Antibody variants against a GIY-YIG domain-containing protein

The target is a GIY-YIG domain-containing protein: MGGWVYIMTNKRDGVLYVGVTADIAARVTQHRSGEGAAFCRRYGLKRLVYAEPHDDIRDAIAREKAMKAWKREWKVELIEKANAEWSDLYGTLV

The starting antibody Fv, with its heavy and light chains each numbered sequentially, is: VH: QVQLQESGPGLVKPSETLSLTCTVSGFSVSLGEWHWVRQAPGKGLEWLGVIFFKGMRAYNTPFTSRLTISVDTSKNQFSLKLSSVTAADTAVYYCARGSMSFLLHWGQGTLVTVSS VL: EIVLTQSPDFQSVTPKEKVTITCRASQSVSSFLHWYQQKPDQSPKLLIKHASTLLSGIPSRFSGSGSGTDFTLTINSLEAEDAATYYCQQGLGIEITFGQGTKLEIK

Predicted complex (target, then binder):
């Protein structure tokens, strides 16, 4: 069973939320509607700026745990290398 | 079973653009994570870059100005363009499918020689 | 850039002996360190993911250990078909790097 590790934000270089899910389209939709994580609702994190697929959900869980412990600078570097424009990737999910 | 096969010219002139295509079967190119890795004769493996989820891509730092990786979903292919090549770019080029962090499925590789 | 340094570069080994290959990272890669085998004229093959997890179909004589900066690949009873070049690879962030390789030959 596969999984996704992803990062939500409110704006370029904004507040970052790292999450893990088996269904990225459904989970990001929940965050955007305010029905997801309280942190995402509190800070209005509606922009999906990074997502990485994993063939095994357990690999995704381990990855998400590691990324949550990263310094902010490392998370920003990841986003800027993979999605330099900080484009919202949500529209391509639907 | 996922299979990858590299194709393209085996000989490229200096200063021109090296262009390779990887044909993917058994997996949708739009759902995967696609890497290029090369190996100069008698040398080790060198990662070039990746393209994945919705066109996100990252290139190994020395190649940032010369490398383009792209996807063609209609043909289930992804490709490599490396501009301004020199003899130092002579290598076997591999395409591979990653599962974030590691490379699980590899093509058989294609030798590209840069020579006048 | 995270540099991976393997040791030794080359080793000539008698069958049935234990072989140990090390990989040292220039900074912590947590458990995101993986091992590949490449036989002559073949593509690399993933042996071990996340430092110690053997891929399906890989013989149990192969094992991996370590975390952070110091990692080890062990072949507990070398077989003739294990003659190959072995690479470690880190995937902590988005940019992947490989070690320089360790070539094993059979005496």
């Amino acid at each position: 069973m596969g999984g996704w590790v992803y990062i939500m934000t409110n704006k370029r270089d904004g507040v970052l939320y790292v999450g893990v899910t088996a269904d990225i389209a459904a989970r990001v939709t929940q965050h955007r509607s305010g029905e997801g994580a309280a942190f995402c609702r509190r800070y209005g994190l509606k922009r999906l700026v990074y997502a990485e697929p994993h063939d095994d959900i357990r690999d995704a869980i381990a990855r998400e745990k590691a990324m949550k412990a990263w310094k902010r600078e490392w998370k920003v570097e990841l986003i800027e290398k993979a999605n330099a424009e900080w484009s919202d990737l949500y529209g391509t999910l639907v | 079973q996922v299979q990858l096969q590299e194709s393209g010219p085996g000989l490229v002139k200096p200063s021109e653009t090296l262009s390779l295509t990887c044909t993917v079967s058994g997996f949708s190119v739009s759902l995967g994570e696609w890497h290029w890795v090369r190996q100069a004769p008698g040398k080790g493996l060198e990662w070039l870059g990746v393209i994945f989820f919705k066109g996100m891509r990252a290139y190994n730092t020395p190649f940032t100005s010369r490398l383009t990786i792209s996807v063609d979903t209609s043909k289930n292919q992804f490709s490599l363009k490396l501009s301004s090549v020199t003899a130092a770019d002579t290598a076997v080029y591999y395409c591979a499918r990653g599962s974030m962090s590691f490379l699980l499925h590899w093509g058989q590789g294609t030798l590209v020689t840069v020579s006048s | 850039e995270i540099v991976l340094t393997q040791s030794p570069d080359f080793q000539s080994v008698t069958p049935k002996e234990k072989v140990t290959i090390t990989c040292r990272a220039s900074q912590s890669v947590s458990s995101f360190l993986h091992w590949y085998q490449q036989k002559p004229d073949q593509s690399p093959k993933l042996l071990i993911k996340h430092a110690s997890t053997l891929l399906s179909g890989i013989p149990s004589r192969f094992s991996g250990s370590g975390s952070g900066t110091d990692f080890t690949l062990t072949i507990n009873s070398l077989e003739a078909e294990d003659a190959a070049t072995y690479y470690c690879q880190q995937g902590l962030g988005i940019e992947i790097t490989f070690g320089q390789g360790t070539k094993l030959e059979i005496k």

All structures here are modeled, and their binding outcomes are estimates that no experiment has tested.

1. We begin with light Lys49His, at a framework lysine that forms a salt bridge with target Asp59. In this mutant, predicted recognition of the target is far poorer than in the starting design. No reliable binding arrangement emerges, but histidine is shorter and mostly uncharged, so it probably cannot maintain the bridge.

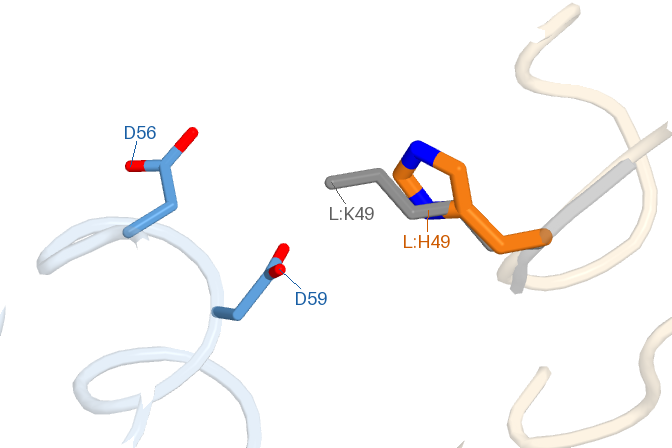
Light Lys49His is overlaid on the earlier pose near target Asp56 and Asp59, with the old side chain gray, the new one orange and target residues blue. These views use one predicted model apiece and draw its polar contacts as dashes; the text follows the consensus of the predictions, so the two can differ.

2. Heavy Met100Glu changes a CDR-H3 methionine that rests against target Glu52 and His54. The mutation is expected to lower affinity sharply. The antibody's placement becomes uncertain, and a plausible cause is repulsion between the new carboxylate and this acidic stretch of the target.

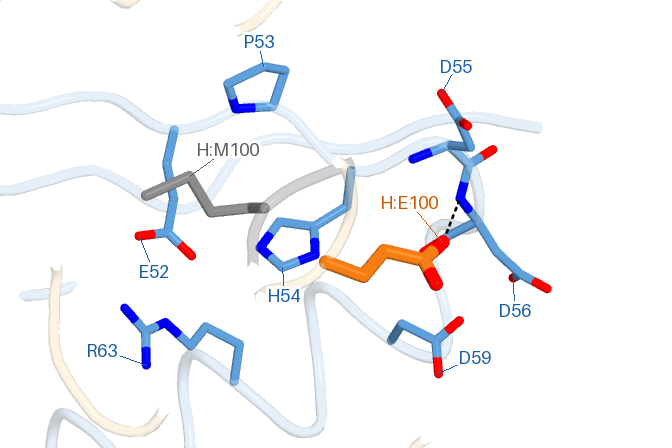
Heavy Met100Glu is shown with target residues including Glu52, His54, Asp55 and Arg63.

3. Now take heavy Lys54Val in CDR-H2, where the lysine touches target Thr92 and hydrogen-bonds to its backbone. The modeled hold on the target is looser. Valine still touches Thr92, and light Ile94 picks up target Ala82, but the hydrogen bond is gone. Losing that bond or the positive charge may explain the cost.

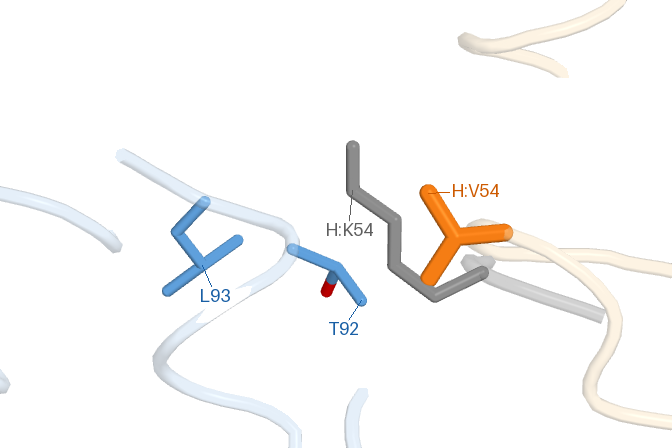
Heavy Lys54Val appears beside target Thr92 and Leu93.

4. Heavy Met56Ser replaces a CDR-H2 methionine nestled among target Tyr50, Ala51, Ala82, Asn83 and Leu89. Predicted recognition is much poorer. The antibody binds in a different orientation, with the serine touching target Glu73 and hydrogen-bonding to target Glu77. Serine is presumably too small and polar to anchor the loop in the original, largely nonpolar patch.

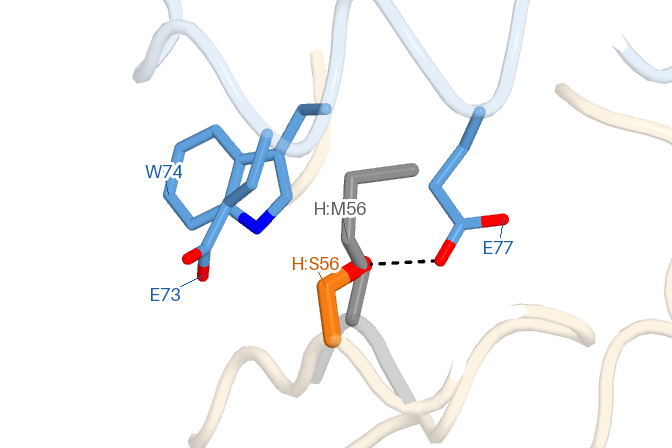
Heavy Met56Ser is shown near target Glu73, Trp74 and Glu77, with the old binder overlaid on the new pose.

5. This mutant combines light His50Gln and light Gly93Ala. The CDR-L2 histidine lies against target Asp59 and hydrogen-bonds to it, while the CDR-L3 glycine just grazes target Arg63 and Trp70. Together the mutations are expected to reduce affinity greatly. We have no dependable structure to inspect, and cannot assign the loss to either one.

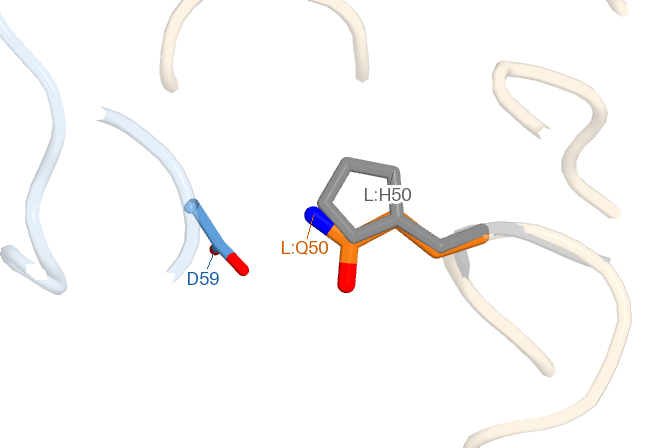
Light His50Gln is overlaid on the earlier pose beside target Asp59.

6. Heavy Lys54Asp returns to the lysine that bonds to the backbone of target Thr92. The computed hold is far looser, and the complex has no well-defined arrangement. Like valine, aspartate lacks lysine's reach and hydrogen-bond donor, and reversing the charge may account for the larger penalty.

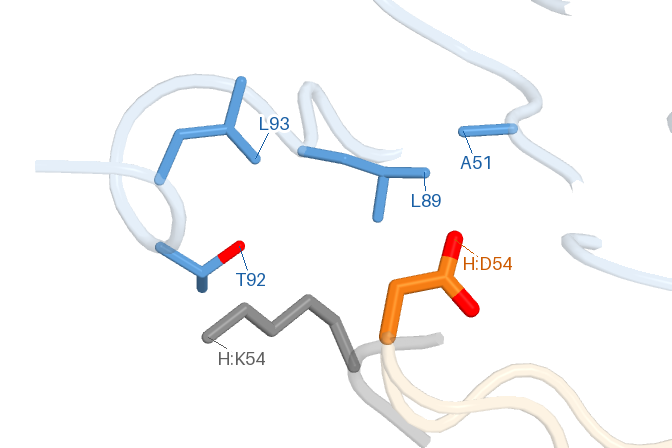
Heavy Lys54Asp is placed on the earlier pose with target Ala51, Leu89, Thr92 and Leu93.

7. With heavy Met56Arg, we revisit the methionine in the patch around target Tyr50 and Leu89. Recognition is predicted to be far poorer, and the new contacts cannot be read with confidence. Arginine has plenty of length, but burying its broad, charged tip here is probably costly.

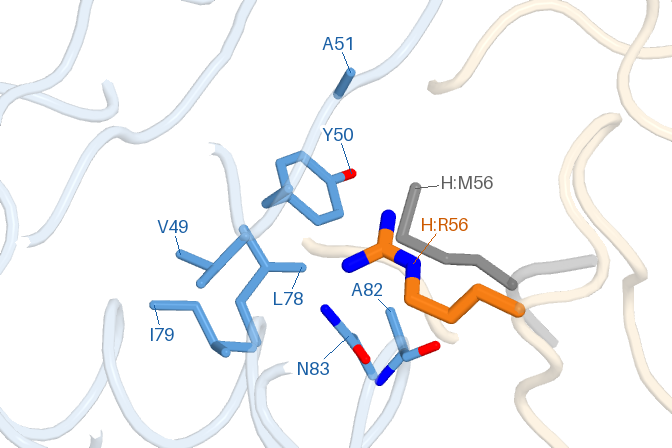
Heavy Met56Arg is overlaid on the earlier pose among target residues including Tyr50, Ala51, Ala82 and Asn83.

8. Heavy Arg97Tyr comes together with light Phe32Trp. The CDR-H3 arginine forms a salt bridge with target Asp55, and the CDR-L1 phenylalanine leans on target Arg63 and Ala66. The pair is expected to lower affinity. Tyrosine hydrogen-bonds to Asp55 and tryptophan additionally reaches target Ala62, but heavy Ser99 loses its bond to the Asp55 backbone. Giving up the charge pair could matter, though so could the larger ring.

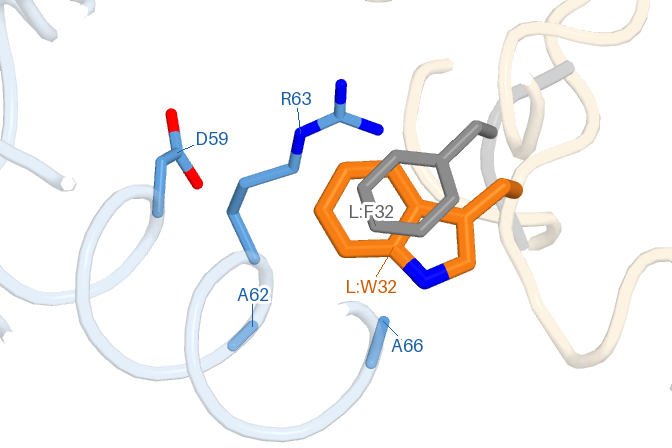
Light Phe32Trp is shown with target Asp59, Ala62, Arg63 and Ala66.

9. Heavy Ser99Phe alters the CDR-H3 serine that hydrogen-bonds to the backbone of target Asp55. The predicted grip is much looser, with no convincing placement for the antibody. A bulky, nonpolar ring seems poorly suited to this polar edge of the site.

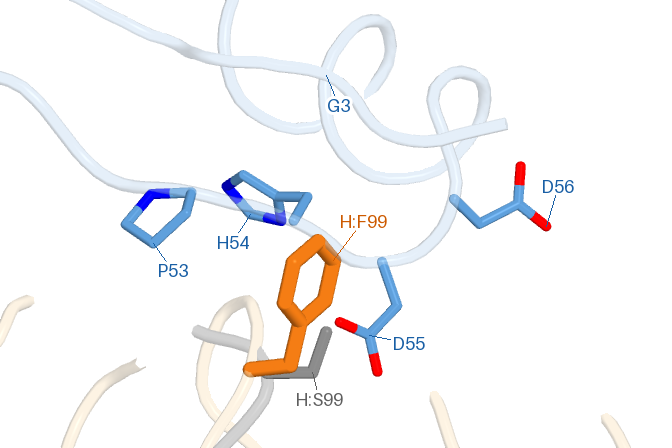
Heavy Ser99Phe is set on the earlier pose near target Gly3, Pro53, His54, Asp55 and Asp56.

10. Heavy Ala58Glu changes a CDR-H2 alanine that only brushes target Lys81. In this mutant, computed recognition is far poorer, so the starting sequence remains the best design so far. We might imagine a salt bridge to Lys81, but there is no reliable structure to support one, and the contacts leave the loss unexplained.

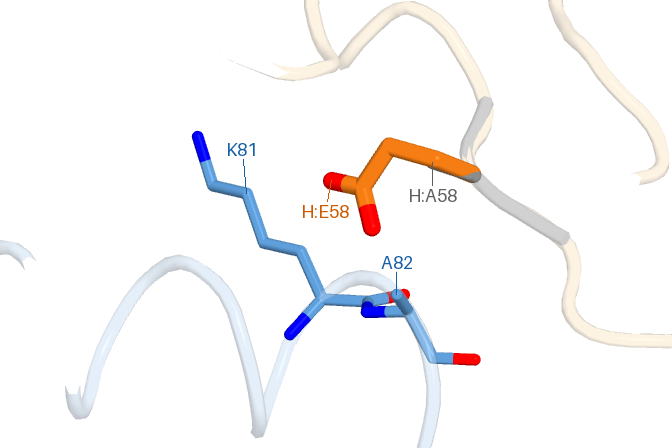
Heavy Ala58Glu is overlaid on the earlier pose beside target Lys81 and Ala82.

11. Next come heavy Ser99Asn and light His50Pro, replacing the serine bonded to the backbone of target Asp55 and the histidine bonded to target Asp59. The pair is expected to raise affinity, and both mutations carry forward in the best design so far. Asparagine touches and hydrogen-bonds to target His54, while proline makes no consistent contact. Heavy Phe102 now meets target Asp59, light Phe32 reaches target Ala62, and the heavy Tyr59 backbone bonds to target Lys81. Meanwhile, heavy Phe53 leaves target Leu89, and the hydrogen bonds from heavy Lys54 to target Thr92 and light Gly91 to target Arg63 disappear. The interface may be settling into a better overall fit, but neither mutation can take the credit alone.

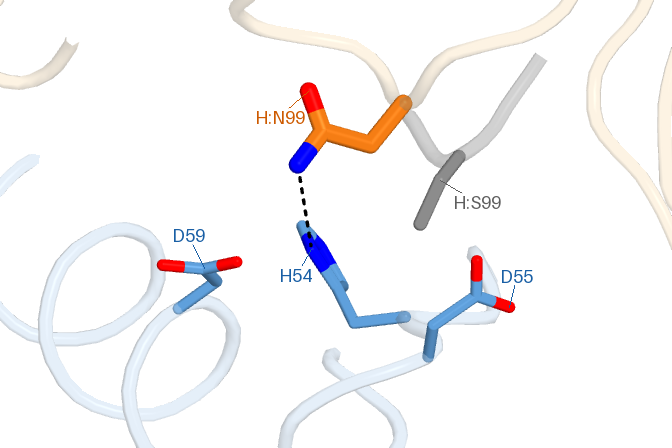
Heavy Ser99Asn appears with target His54, Asp55 and Asp59.

12. On this new background, heavy Met56Ile replaces the methionine contacting target Tyr50, Ala51, Ala82 and Leu89. The modeled hold is far looser. Isoleucine keeps only Ala82, although heavy Phe53 regains Leu89. Taken with serine and arginine, this suggests that the patch needs a side chain that is long and unbranched as well as nonpolar.

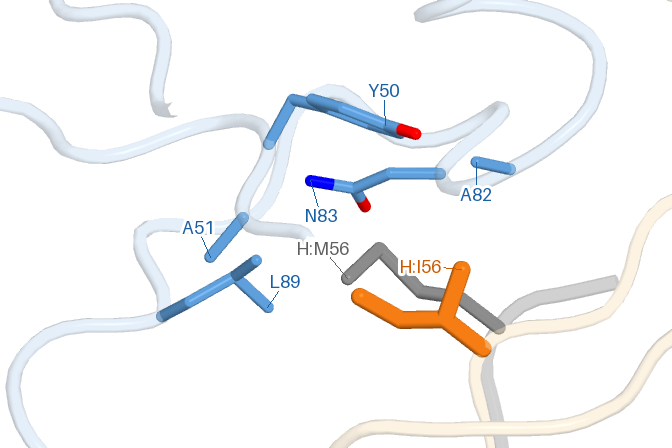
Heavy Met56Ile is shown with target Tyr50, Ala51, Ala82, Asn83 and Leu89.

13. Heavy Arg57Lys swaps a CDR-H2 arginine that has only glancing contact with target Lys81 and Ala82. Predicted recognition is much poorer. Lysine is just as peripheral, but contacts shift elsewhere: heavy Phe52 leaves target Glu52 and heavy Tyr59 loses its bond to Lys81, while light Leu92 gains packing against target Trp70. These and other mixed changes do not explain so large a drop.

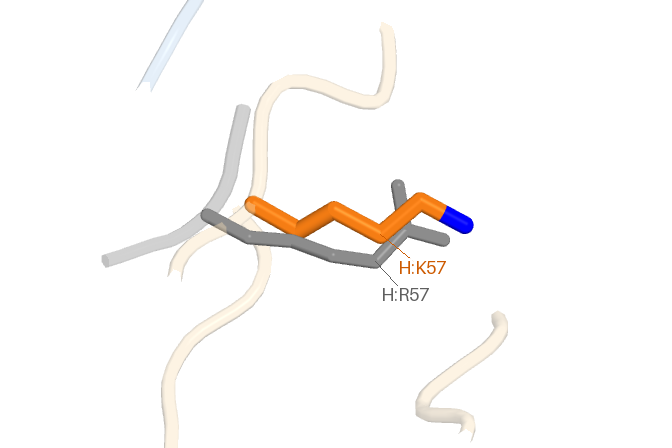
Heavy Arg57Lys is shown with no target residue near enough to draw.

14. Light Phe32Trp now appears alone, at the ring lying against target Ala62, Arg63 and Ala66. It is expected to weaken affinity substantially. Tryptophan touches the same helical residues, but despite some gains elsewhere, heavy Phe52, Tyr59 and Phe102 lose their respective contacts with target Glu52, Lys81 and Asp59. The larger ring may nudge the heavy chain out of position.

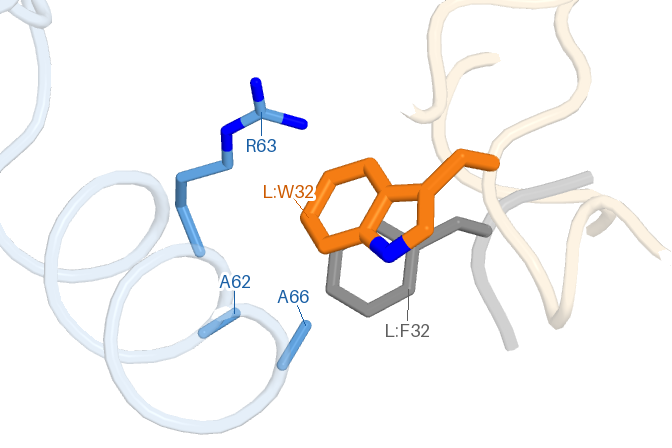
Light Phe32Trp appears against target Ala62, Arg63 and Ala66.

15. Heavy Phe53Leu and heavy Met56Ala arrive together in CDR-H2. The phenylalanine contacts target Trp4, Ala51 and Leu93, and the methionine occupies the neighboring patch around target Tyr50. The computed grip is far looser, and no trustworthy arrangement emerges. Shrinking both side chains probably leaves this hydrophobic surface underfilled, though we cannot separate their effects.

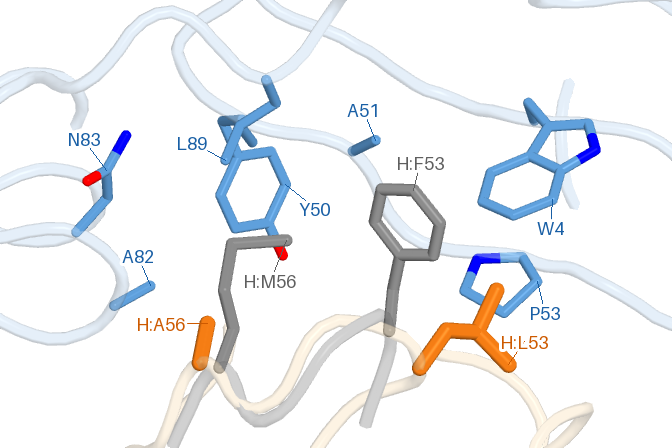
Heavy Phe53Leu and Met56Ala are overlaid on the earlier pose with target residues including Trp4, Tyr50, Ala51 and Leu89.

16. Light Leu92Tyr changes a CDR-L3 leucine whose backbone hydrogen-bonds to target Arg63 and Trp70. Predicted recognition is better, and this mutant becomes the best design so far. Tyrosine keeps the backbone bond to Trp70, though not to Arg63, and settles against target Ala66, Trp70 and Trp74. Light Gln27 also reaches Trp74, and heavy Arg57 bonds backbone to backbone with target Ala82. The likely benefit is a broad aromatic ring covering a tryptophan-rich surface.

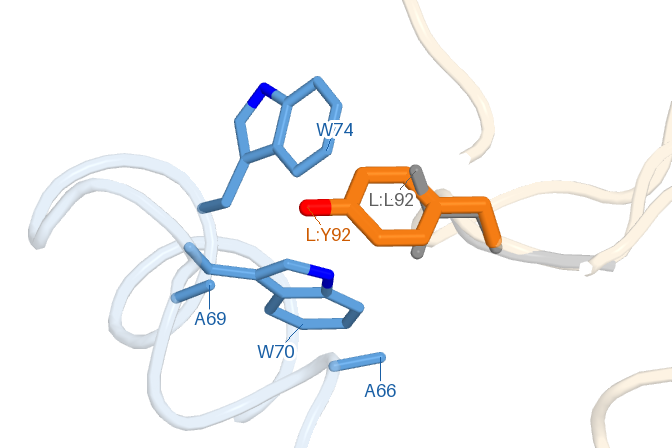
Light Leu92Tyr is shown with target Ala66, Ala69, Trp70 and Trp74.

17. Heavy Asn99Leu replaces the asparagine resting on target His54. Affinity is expected to fall steeply. Leucine lies against target Asp55 instead, and heavy Met100 loses target Arg63, which now bonds to the light Tyr92 backbone. Since leucine is close to asparagine in shape, and phenylalanine also fares badly here, polarity seems to matter.

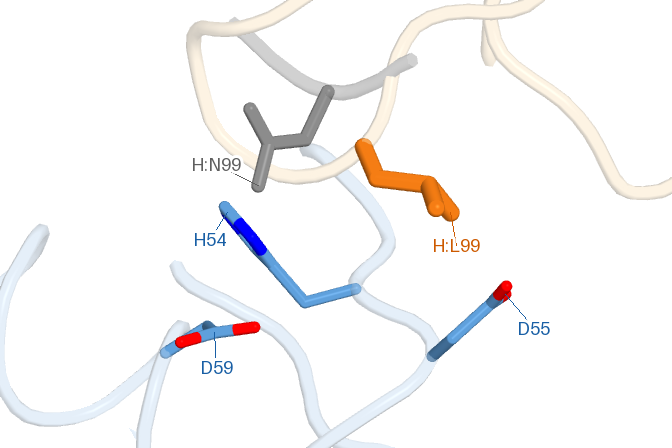
Heavy Asn99Leu appears beside target His54, Asp55 and Asp59.

18. Heavy Glu33Val changes a CDR-H1 glutamate that sits against target Pro53. The modeled hold is tighter, and the mutation is kept. Valine preserves the proline contact, while heavy Arg57 loses its backbone bond to target Ala82. No added contact explains the gain, but a nonpolar side chain plausibly suits proline better and removes a negative charge near target Glu52.

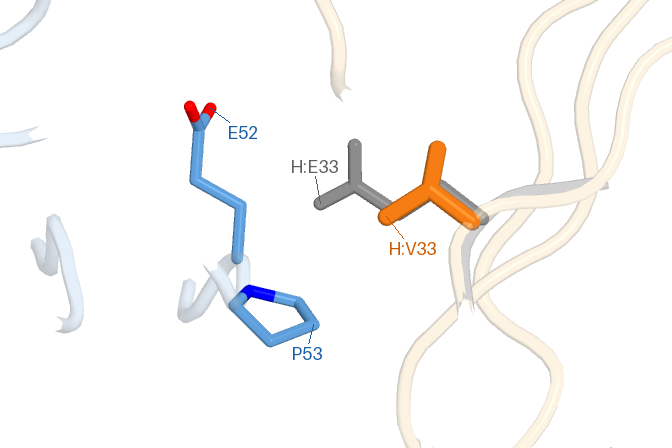
Heavy Glu33Val is shown with target Glu52 and Pro53.

The best design overall carries heavy Glu33Val and Ser99Asn with light His50Pro and Leu92Tyr. It is predicted to bind far better than the start, through a confidently modeled interface. Its sequence is: VH: QVQLQESGPGLVKPSETLSLTCTVSGFSVSLGVWHWVRQAPGKGLEWLGVIFFKGMRAYNTPFTSRLTISVDTSKNQFSLKLSSVTAADTAVYYCARGNMSFLLHWGQGTLVTVSS VL: EIVLTQSPDFQSVTPKEKVTITCRASQSVSSFLHWYQQKPDQSPKLLIKPASTLLSGIPSRFSGSGSGTDFTLTINSLEAEDAATYYCQQGYGIEITFGQGTKLEIK

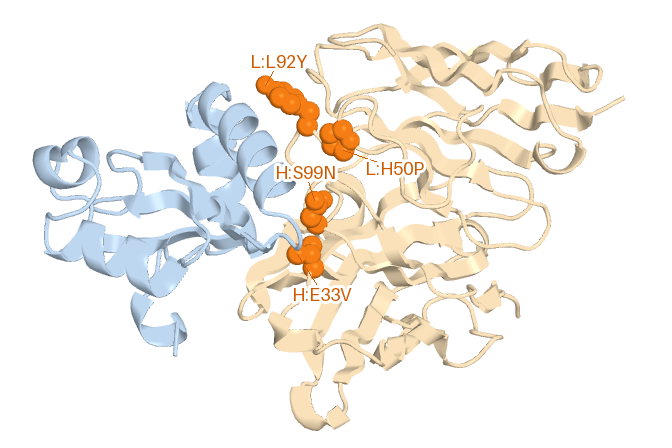
The whole final complex shows the target in pale blue and the binder in pale orange, with side chains that differ from the start as orange spheres.

So what does this target want from a binder? The predictions favor well-fitted nonpolar side chains on its hydrophobic surfaces. Heavy Met56 supplies flexible reach among target Tyr50, Ala51, Ala82 and Leu89, alongside the aromatic rings of heavy Phe52 and Phe53. Light Tyr92 and Ile94 cover target Trp70 and Trp74, light Phe32 fits the helix around target Arg63, and a small nonpolar residue at heavy 33 suits target Pro53.

Around these surfaces, the predictions favor complementary charge and polarity. The modeled salt bridges join heavy Arg97 to target Asp55, light Lys49 to target Asp59, and light Glu95 to target Lys81. Heavy 99 does best with a compact polar side chain, heavy 54 with lysine, and heavy 100 with uncharged methionine. The changes they disfavor are acids at heavy 54, 58 or 100, short, branched or charged residues at heavy 56, hydrophobic groups at heavy 99, and histidine at light 49. Even conservative swaps, such as lysine at heavy 57 or tryptophan at light 32, carry a large predicted cost.